A binder at this site on the autophagy-related protein from flowering plants (Mesangiospermae) faced a surface of mixed chemistry, where aliphatic and aromatic side chains lay among lysines, arginines and aspartates. Covering such a surface removes water from nonpolar and charged groups alike.

The target sequence was: MAKSSFKQEHDLEKRRAEASRIREKYPDRIPVIVEKSERSDIPNIDKKKYLVPADLTVGQFVYVIRKRIKLSAEKAIFIFVDNVLPPTGAIMSSIYDEKKDEDGFLYVTYSGENTFGDLNFV

The starting design, a 91-residue minibinder, was: KKKKAKKKTENGEWEYPPENVEDILEAKNDKELDEALEDFSADDRAYVRGILKSRSFKQMEAVSDKYPQFDDSFVMQVLAHRNRKRARERQ

The predicted pose of the binder on its target:
């Protein structure tokens, strides 16, 4: 469906240059763009761009997102990379190396549902 | 009083200089931690100490709620450091 708003707001050359500068200046971090799934009713996040330490786990990064959006403890949150749920124990740098965009950013979508926005899987 | 404890990153997040974070995370005792925090403001010292003492997400959230002016960068660096330390101990 709709693509990343970050990609829509910034052309490829500028995105690539920014990700490259980040990787050069912060070699132990990965640049991550966090966006809400369009169809989810989960709260919006007020910060899209994160410098994530290479050794952080997916589960730890989910905690950071939960805290940022102030999600109540009983509500579920899921993150997706390339529409796939990564394992919570996976290391963020490993996901980055495998799944980073051509622009050098890793794109992460969060949702209150464990589907790709298709209600038939709920 | 010096206020050089934080620099703005490329993502617009305020965070402590890498050398300061390294000293904080590698401190082996209270004396070394005191030295690493010497030039920090009282709020920064309390925040840093609170996060370092936290062993659960609930405890980290309580500290972050008390100091809402601080970004998520330090929390992430503490968690990643602990992951590296645990990985070394298993080898």
């Amino acid at each position: 469906m709709a693509k990343s708003s970050f990609k829509q707001e910034h052309d490829l050359e500028k995105r690539r240059a920014e990700a490259s500068r980040i990787r050069e200046k912060y070699p132990d971090r990965i640049p991550v763009i966090v966006e809400k799934s369009e169809r989810s009713d989960i709260p919006n996040i007020d910060k899209k761009k994160y410098l994530v330490p290479a050794d952080l786990t997916v589960g730890q990064f989910v905690y950071v997102i939960r805290k940022r959006i102030k999600l109540s403890a009983e509500k579920a949150i899921f993150i997706f990379v390339d529409n796939v749920l990564p394992p919570t124990g996976a290391i963020m740098s490993s996901i980055y190396d495998e799944k980073k965009d051509e622009d050098g950013f890793l794109y992460v979508t969060y949702s209150g549902e464990n589907t790709f926005g298709d209600l038939n899987f709920v | 009083k010096k206020k050089k404890a934080k620099k703005k990153t490329e993502n617009g997040e305020w965070e402590y200089p890498p050398e300061n974070v390294e000293d904080i995370l590698e401190a082996k005792n209270d004396k070394e931690l005191d030295e690493a925090l010497e030039d920090f403001s009282a709020d920064d010292r309390a925040y840093v100490r609170g996060i370092l003492k936290s062993r659960s997400f609930k405890q980290m959230e309580a500290v972050s709620d008390k100091y809402p002016q601080f970004d998520d960068s330090f929390v992430m660096q503490v968690l990643a450091h602990r992951n590296r330390k645990r990985a070394r101990e298993r080898q």

All structures and binding outcomes described here were computational predictions, and none was measured. The starting binder met the target through its fourth and fifth helices, the loop between them, and two strands with their connecting loop near the N terminus. Each mutant was made from the best design up to that point, the incumbent, and compared with it.

Changing Asn83 to His in the binder's fifth helix was predicted to be strongly deleterious. Asparagine had hydrogen bonded to target Gln60 and to the backbone of target Asp55, whereas histidine only rested against target Thr57. The larger ring probably could not place its polar atoms where the short amide had held them, and Asn83 was retained.

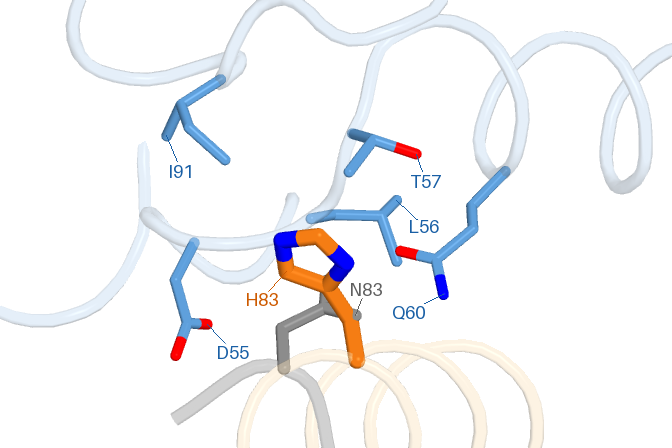
Asn83 to His is shown with the old side chain in gray, the new one in orange, and target residues, including Asp55, Thr57 and Gln60, in blue. The close-ups each come from a single predicted structure, whose polar contacts are dashed; the text counts only contacts that most of the models share.

A double mutant combined Phe57 to Ala in the fourth helix with Ala80 to Ile in the fifth, and computed binding went down sharply. Removing the phenyl ring ended its packing against target Gln60 and Tyr63. Isoleucine kept alanine's contacts with target Pro53 and Asp55 and added Leu56, but the binder shifted on the target. Lost aromatic packing, crowding by the branched side chain, or both could have been responsible.

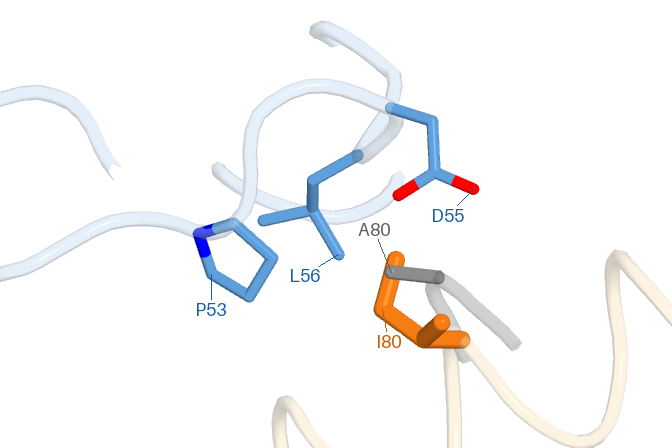
Ala80 to Ile is shown beside target Pro53, Asp55 and Leu56.

Phe57 to Met, made alone, was predicted to be neutral. Methionine gave up the contact with target Gln60 but still lay against target Tyr63, to which its backbone formed a hydrogen bond. A flexible nonpolar chain thus appeared able to replace the ring, though it offered no reason to change the incumbent.

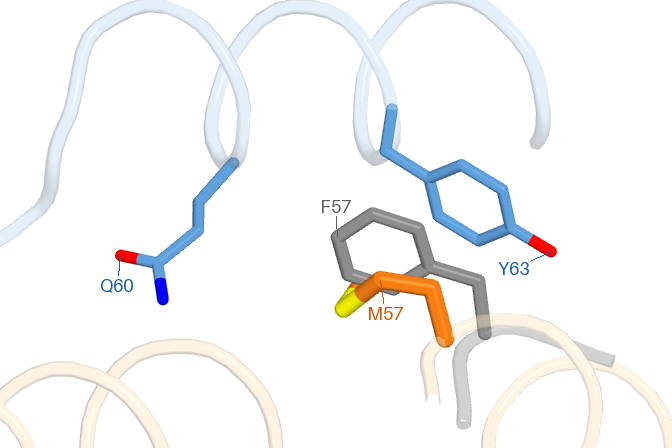
Phe57 to Met is shown with target Gln60 and Tyr63.

In the second strand, Glu15 to Gln left computed binding about the same. The neutral amide lost the salt bridge to target Arg29 and only grazed target Lys47 and Leu51. The binder also repositioned, bringing its Trp14 against target Glu18 and its Gly12 backbone into a hydrogen bond with target Lys49. These gains may have offset the loss, and the substitution was not kept.

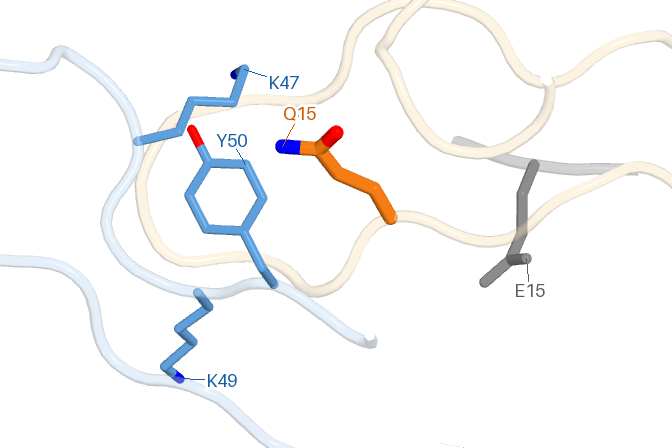
Glu15 to Gln is shown near target Lys47, Lys49 and Tyr50, with the old binder laid onto the new pose.

The mutant carrying Met76 to Asp in the fifth helix was far less likely to bind, by the model. Methionine had nestled among target Pro53, Leu56, Phe61 and Val64. With aspartate, the binder could not be placed reliably, so no new contacts could be assigned. The likely cause was the cost of burying a short, charged side chain in a hydrophobic pocket.

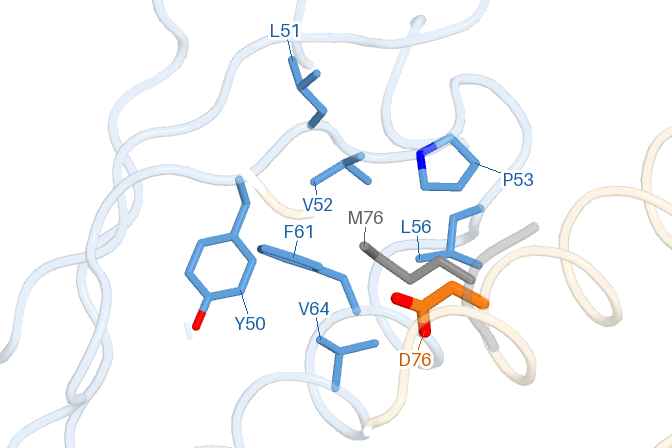
Met76 to Asp is shown among target residues including Pro53, Leu56, Phe61 and Val64.

Asp71 to Glu, in the loop before the fifth helix, was predicted to be harmless but brought no advantage. Aspartate had paired with both Lys47 and Arg68 of the target, while the longer glutamate paired only with Arg68. Keeping a negative charge beside this basic patch seemed sufficient, and the incumbent stood.

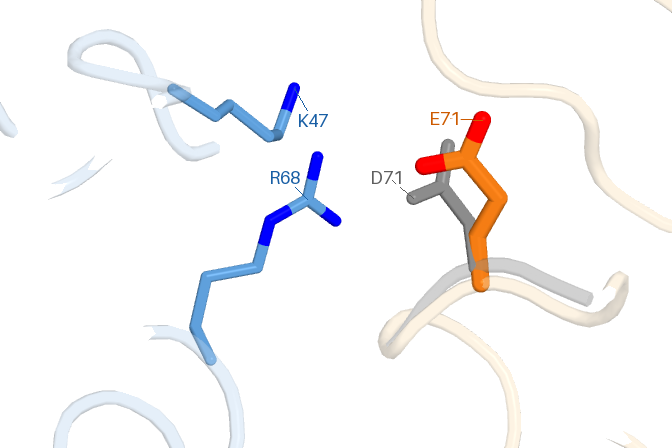
Asp71 to Glu is shown with target Lys47 and Arg68.

Together, Asn11 to Trp in the loop between the strands and Arg84 to Asn in the fifth helix were predicted to be neutral. Asn11 had touched target Lys49 and Leu51. In a shifted pose, tryptophan spread across target Phe6, His10, Lys14, Arg15 and Glu18, and its backbone hydrogen bonded to Lys49. At binder position 84, a salt bridge to target Asp55 became a hydrogen bond. The two effects may have cancelled or both been small, and neither substitution was carried forward.

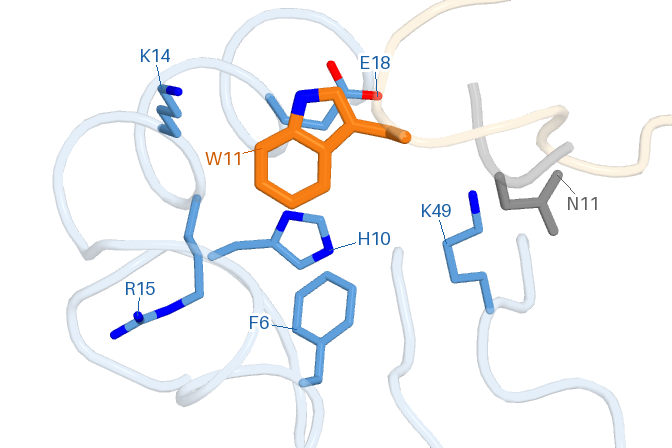
Asn11 to Trp is shown with target Phe6, His10, Lys14, Arg15, Glu18 and Lys49, the old binder overlaid on the new pose.

Arg86 to Glu, farther along the fifth helix, was predicted to impair binding. Arginine had only brushed target Gln60 and glutamate found no stable partner, so the local contacts explained little. The charge reversal may have acted indirectly, since the salt bridge from binder Asp71 to target Arg68 also disappeared.

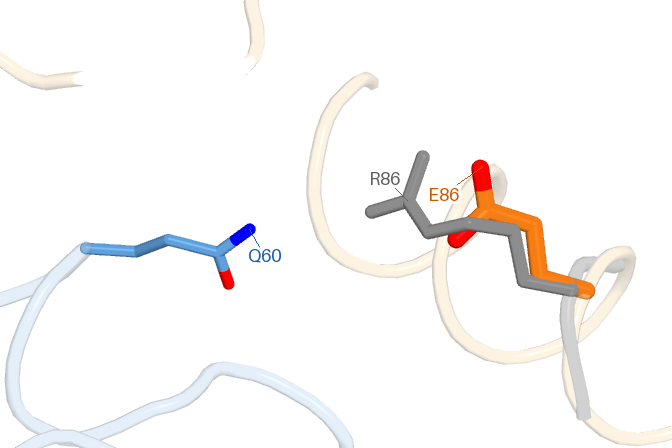
Arg86 to Glu is shown near target Gln60.

Computed binding went down with Asn83 to Gln. Like histidine, glutamine settled against target Thr57 and lost the hydrogen bonds to target Gln60 and the Asp55 backbone. Because glutamine offers the same amide one methylene farther out, the result suggested that this position depended on side-chain length as well as polarity.

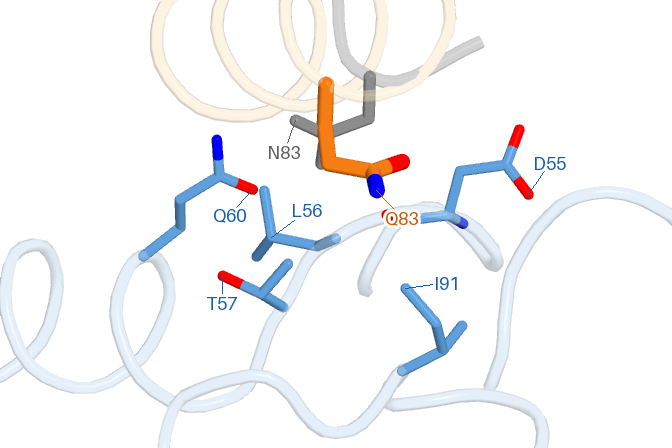
Asn83 to Gln is shown with target residues including Asp55, Thr57 and Gln60.

Ala80 to Arg was predicted to be very harmful. Arginine stayed against target Pro53 and Asp55 and added a salt bridge to target Asp28. However, binder Met76 lost contact with target Phe61, and binder Leu79 with target Leu56. A bulky residue here probably kept the helix from seating closely, a reading also compatible with the earlier isoleucine double mutant.

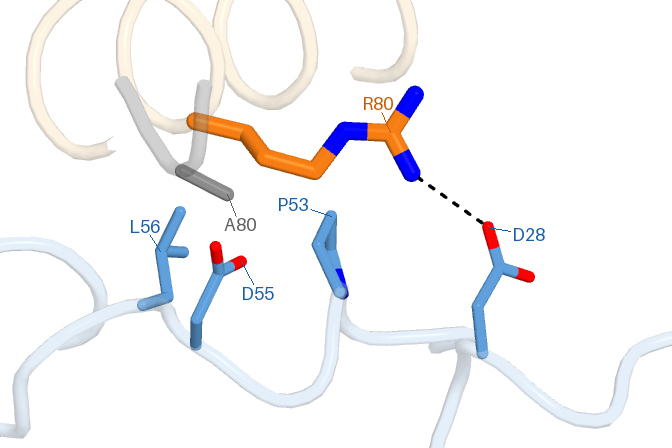
Ala80 to Arg is shown with target Asp28, Pro53, Asp55 and Leu56.

Gln77 to Asp, also in the fifth helix, was predicted to be beneficial, and this mutant became the incumbent. Glutamine had made only marginal contact with target Arg29 and Pro53, whereas aspartate formed a salt bridge with Arg29. The binder moved as well, setting its Trp14 against target Glu18 and Ile22 while its Glu10 and Glu13 lost salt bridges to target Lys25 and Lys47, respectively. A direct polar link to Arg29 plausibly contributed to the gain, as may the rearrangement.

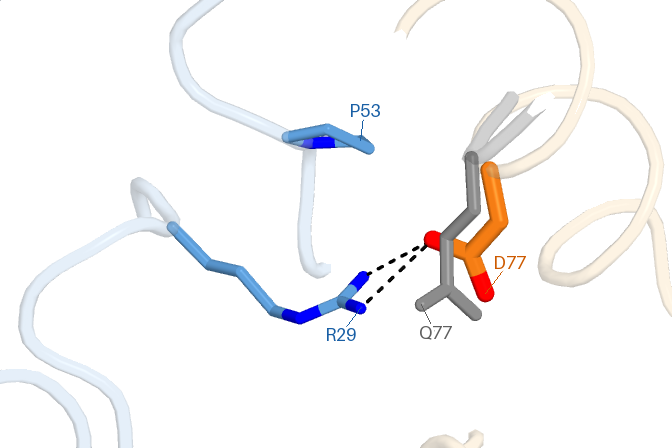
Gln77 to Asp is shown with target Arg29 and Pro53.

On this new background, Tyr16 to Leu in the second strand made little difference to computed binding and was not adopted. Tyrosine had lain against target Ile22, Tyr26 and Leu51, and the smaller leucine reached only Tyr26. The ring's wider coverage therefore seemed dispensable in this pose.

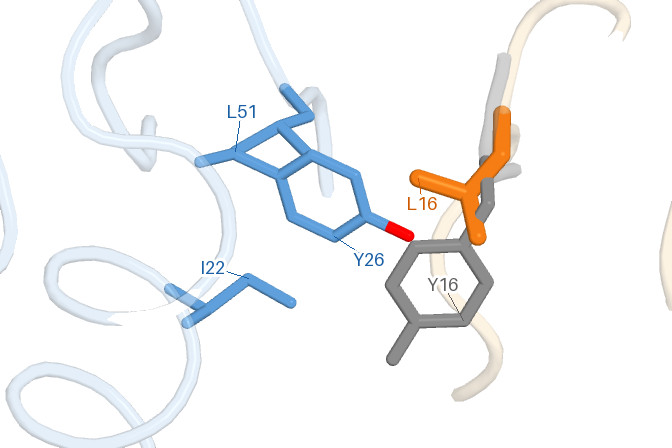
Tyr16 to Leu is shown with target Ile22, Tyr26 and Leu51.

With Glu10 to Ile in the loop between the strands, the design was less likely to bind, by the model. Neither residue held a steady contact with the target, so direct interactions did not explain the decline. Nearby, the backbone of binder residues 14 to 16 gained hydrogen bonds to target Tyr26 while Trp14 and Tyr16 lost packing, suggesting an unfavorable rearrangement of the strand.

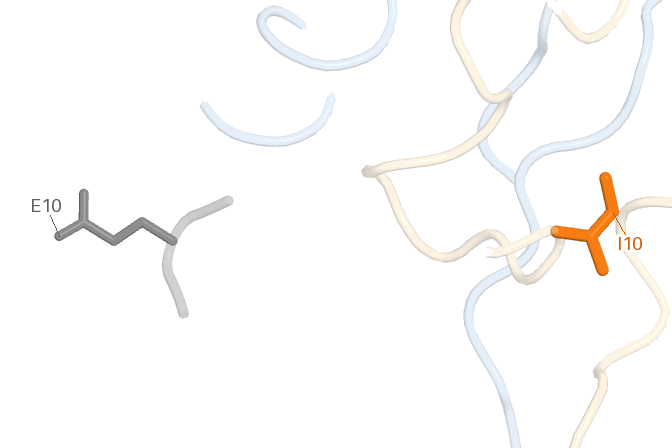
Glu10 to Ile is shown with the old binder laid onto the new pose and no target residue close enough to draw.

Pairing Glu13 to Asp in the second strand with Phe57 to Pro in the fourth helix was predicted to be neutral. Glu13 had only skimmed target Lys47 and Lys49 in the incumbent, while aspartate formed a backbone hydrogen bond to the former and a salt bridge to the latter. Proline preserved phenylalanine's packing and backbone hydrogen bond with target Tyr63. Proline can strain a helix and might have masked a gain from aspartate, but the two were not separated and neither was kept.

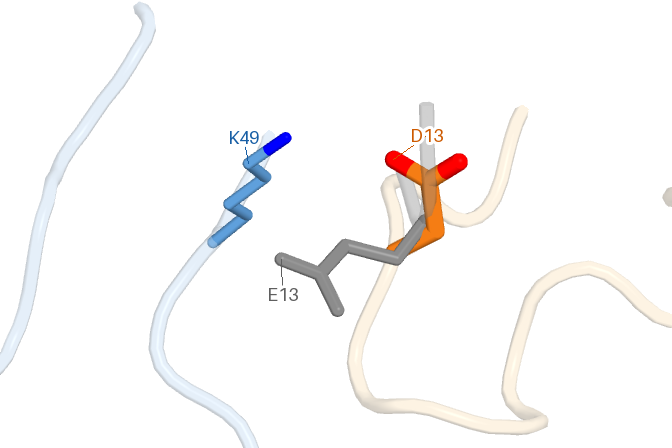
Glu13 to Asp is shown beside target Lys49.

Computed binding went up with Glu61 to Asp in the fourth helix, which joined Asp77 in the incumbent. Glutamate had been only loosely in touch with target Tyr63. Aspartate both hydrogen bonded to that tyrosine and packed against it, and binder Met60 came into contact with it too. The shorter side chain apparently allowed a closer fit, outweighing a lost salt bridge between binder Asp72 and target Arg68.

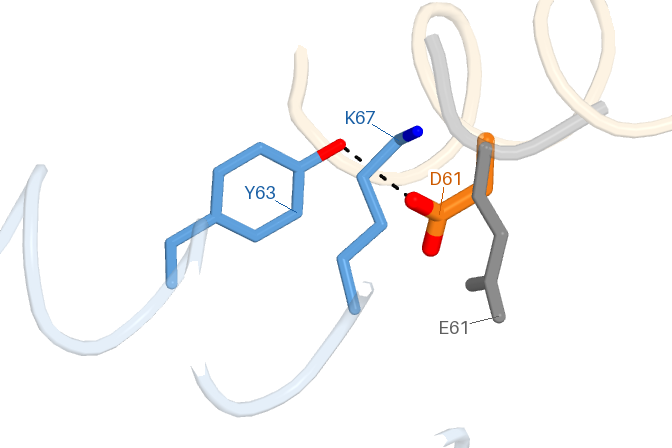
Glu61 to Asp is shown with target Tyr63 and Lys67.

Pro17 to Ala, in the loop after the second strand, and Ser64 to Thr, in the fourth helix, were jointly predicted to improve binding, and both were carried forward. Locally, each lost interactions. Alanine gave up proline's packing against target Tyr26 and Arg29, and threonine only grazed target Lys67, to which serine had hydrogen bonded. The binder shifted, however, so that its Asn11 bonded to the backbone of target Asp46, its Glu13 paired with target Arg68, and its Asp61 lay against target Lys67. The gain probably came from this repositioning and could not be assigned to either substitution alone.

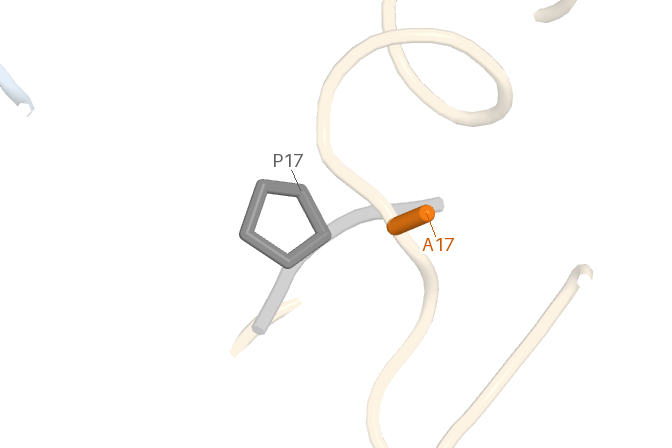
Pro17 to Ala is shown with the old binder overlaid on the new pose and no target residue near enough to draw.

Glu13 to Arg was predicted to be deleterious. The newly formed salt bridge to target Arg68 gave way to two positive charges in close proximity. Repulsion in place of attraction was the simplest explanation, consistent with the earlier tolerance of aspartate, although that had been seen in a different pose.

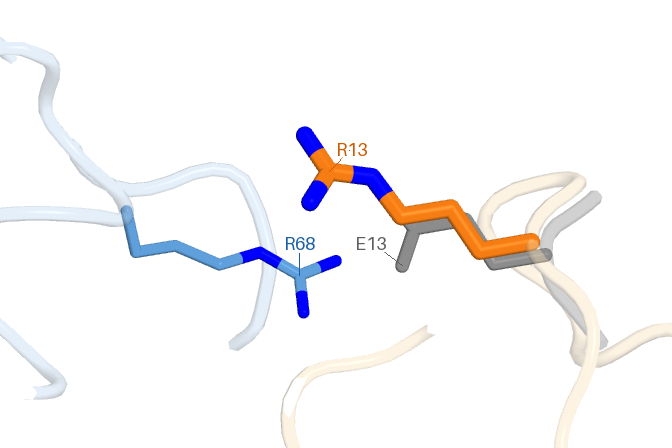
Glu13 to Arg is shown beside target Arg68.

The loop substitution Asp71 to Tyr lowered computed binding. Aspartate had bridged target Lys47 and Arg68, whereas tyrosine made no lasting contact, and neighboring binder Asp72 lost its hydrogen bond to target Tyr50. Taken with the neutral glutamate mutant, this pointed to negative charge as the useful property at position 71.

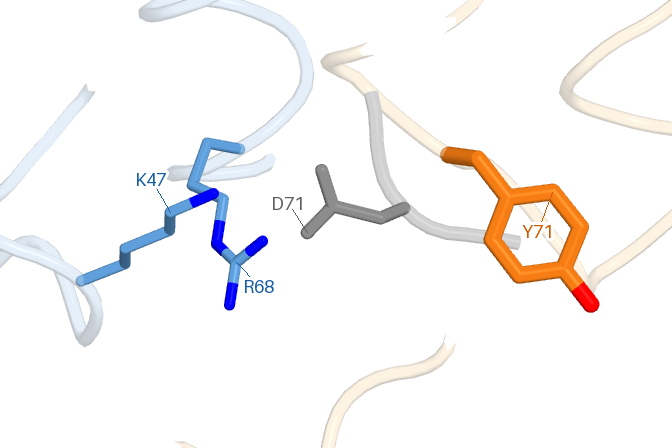
Asp71 to Tyr is shown with target Lys47 and Arg68.

Asp77 to Ser was predicted to be harmless, though it did not displace the incumbent. Serine replaced the salt bridge to target Arg29 with a hydrogen bond to the same residue. A short polar side chain able to engage the arginine therefore seemed to suffice, even without a charge.

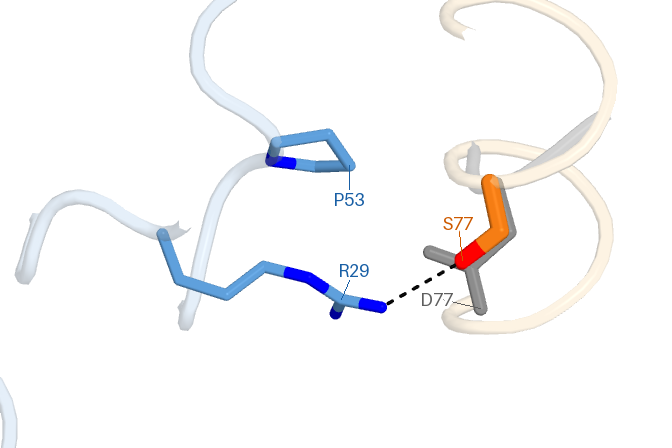
Asp77 to Ser is shown with target Arg29 and Pro53.

The best design overall carried Pro17 to Ala, Glu61 to Asp, Ser64 to Thr and Gln77 to Asp. It was predicted to bind far better than the starting design, and its interface was modelled with confidence.

Its sequence was: KKKKAKKKTENGEWEYAPENVEDILEAKNDKELDEALEDFSADDRAYVRGILKSRSFKQMDAVTDKYPQFDDSFVMDVLAHRNRKRARERQ

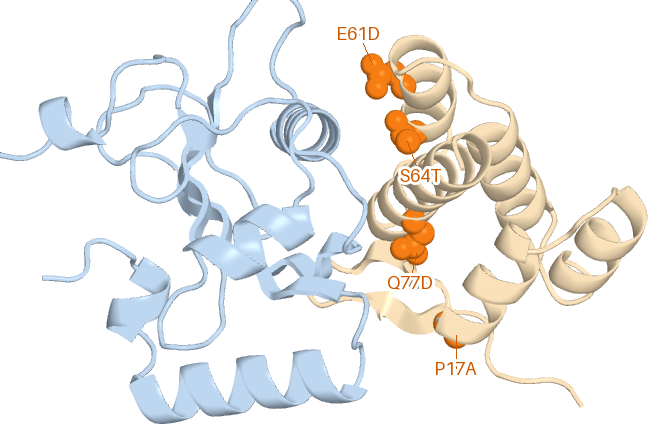
The whole final complex is shown with the target in pale blue, the binder in pale orange, and side chains that differ from the start as orange spheres.

Taken together, the predictions favored a binder anchored by its fifth helix. That helix placed nonpolar Met76 among target Tyr50, Pro53, Leu56, Phe61 and Val64, with binder Leu79 alongside. It fared best with a small alanine at position 80 and with asparagine at 83, whose length suited target Gln60 and the Asp55 backbone. At position 77, the predictions favored a short polar residue, aspartate or serine, facing target Arg29.

Around this core, the predictions favored acidic binder residues opposite the target's basic ones, with Asp71 and Asp72 facing Lys47 and Arg68, Glu13 facing Arg68, and Asp61 and Asp65 facing Lys67. Target Tyr63 was best met by the short Asp61 together with nonpolar packing from binder positions 57 and 60, and position 57 tolerated more than one shape. The changes to avoid, by these predictions, were a charge in the hydrophobic pocket, bulk at position 80, a larger residue at 83, loss of the acid at 71, and a positive charge at 13. Isoleucine at 10 and glutamate at 86 were also disfavored, so positions with little direct contact could not be assumed free to vary.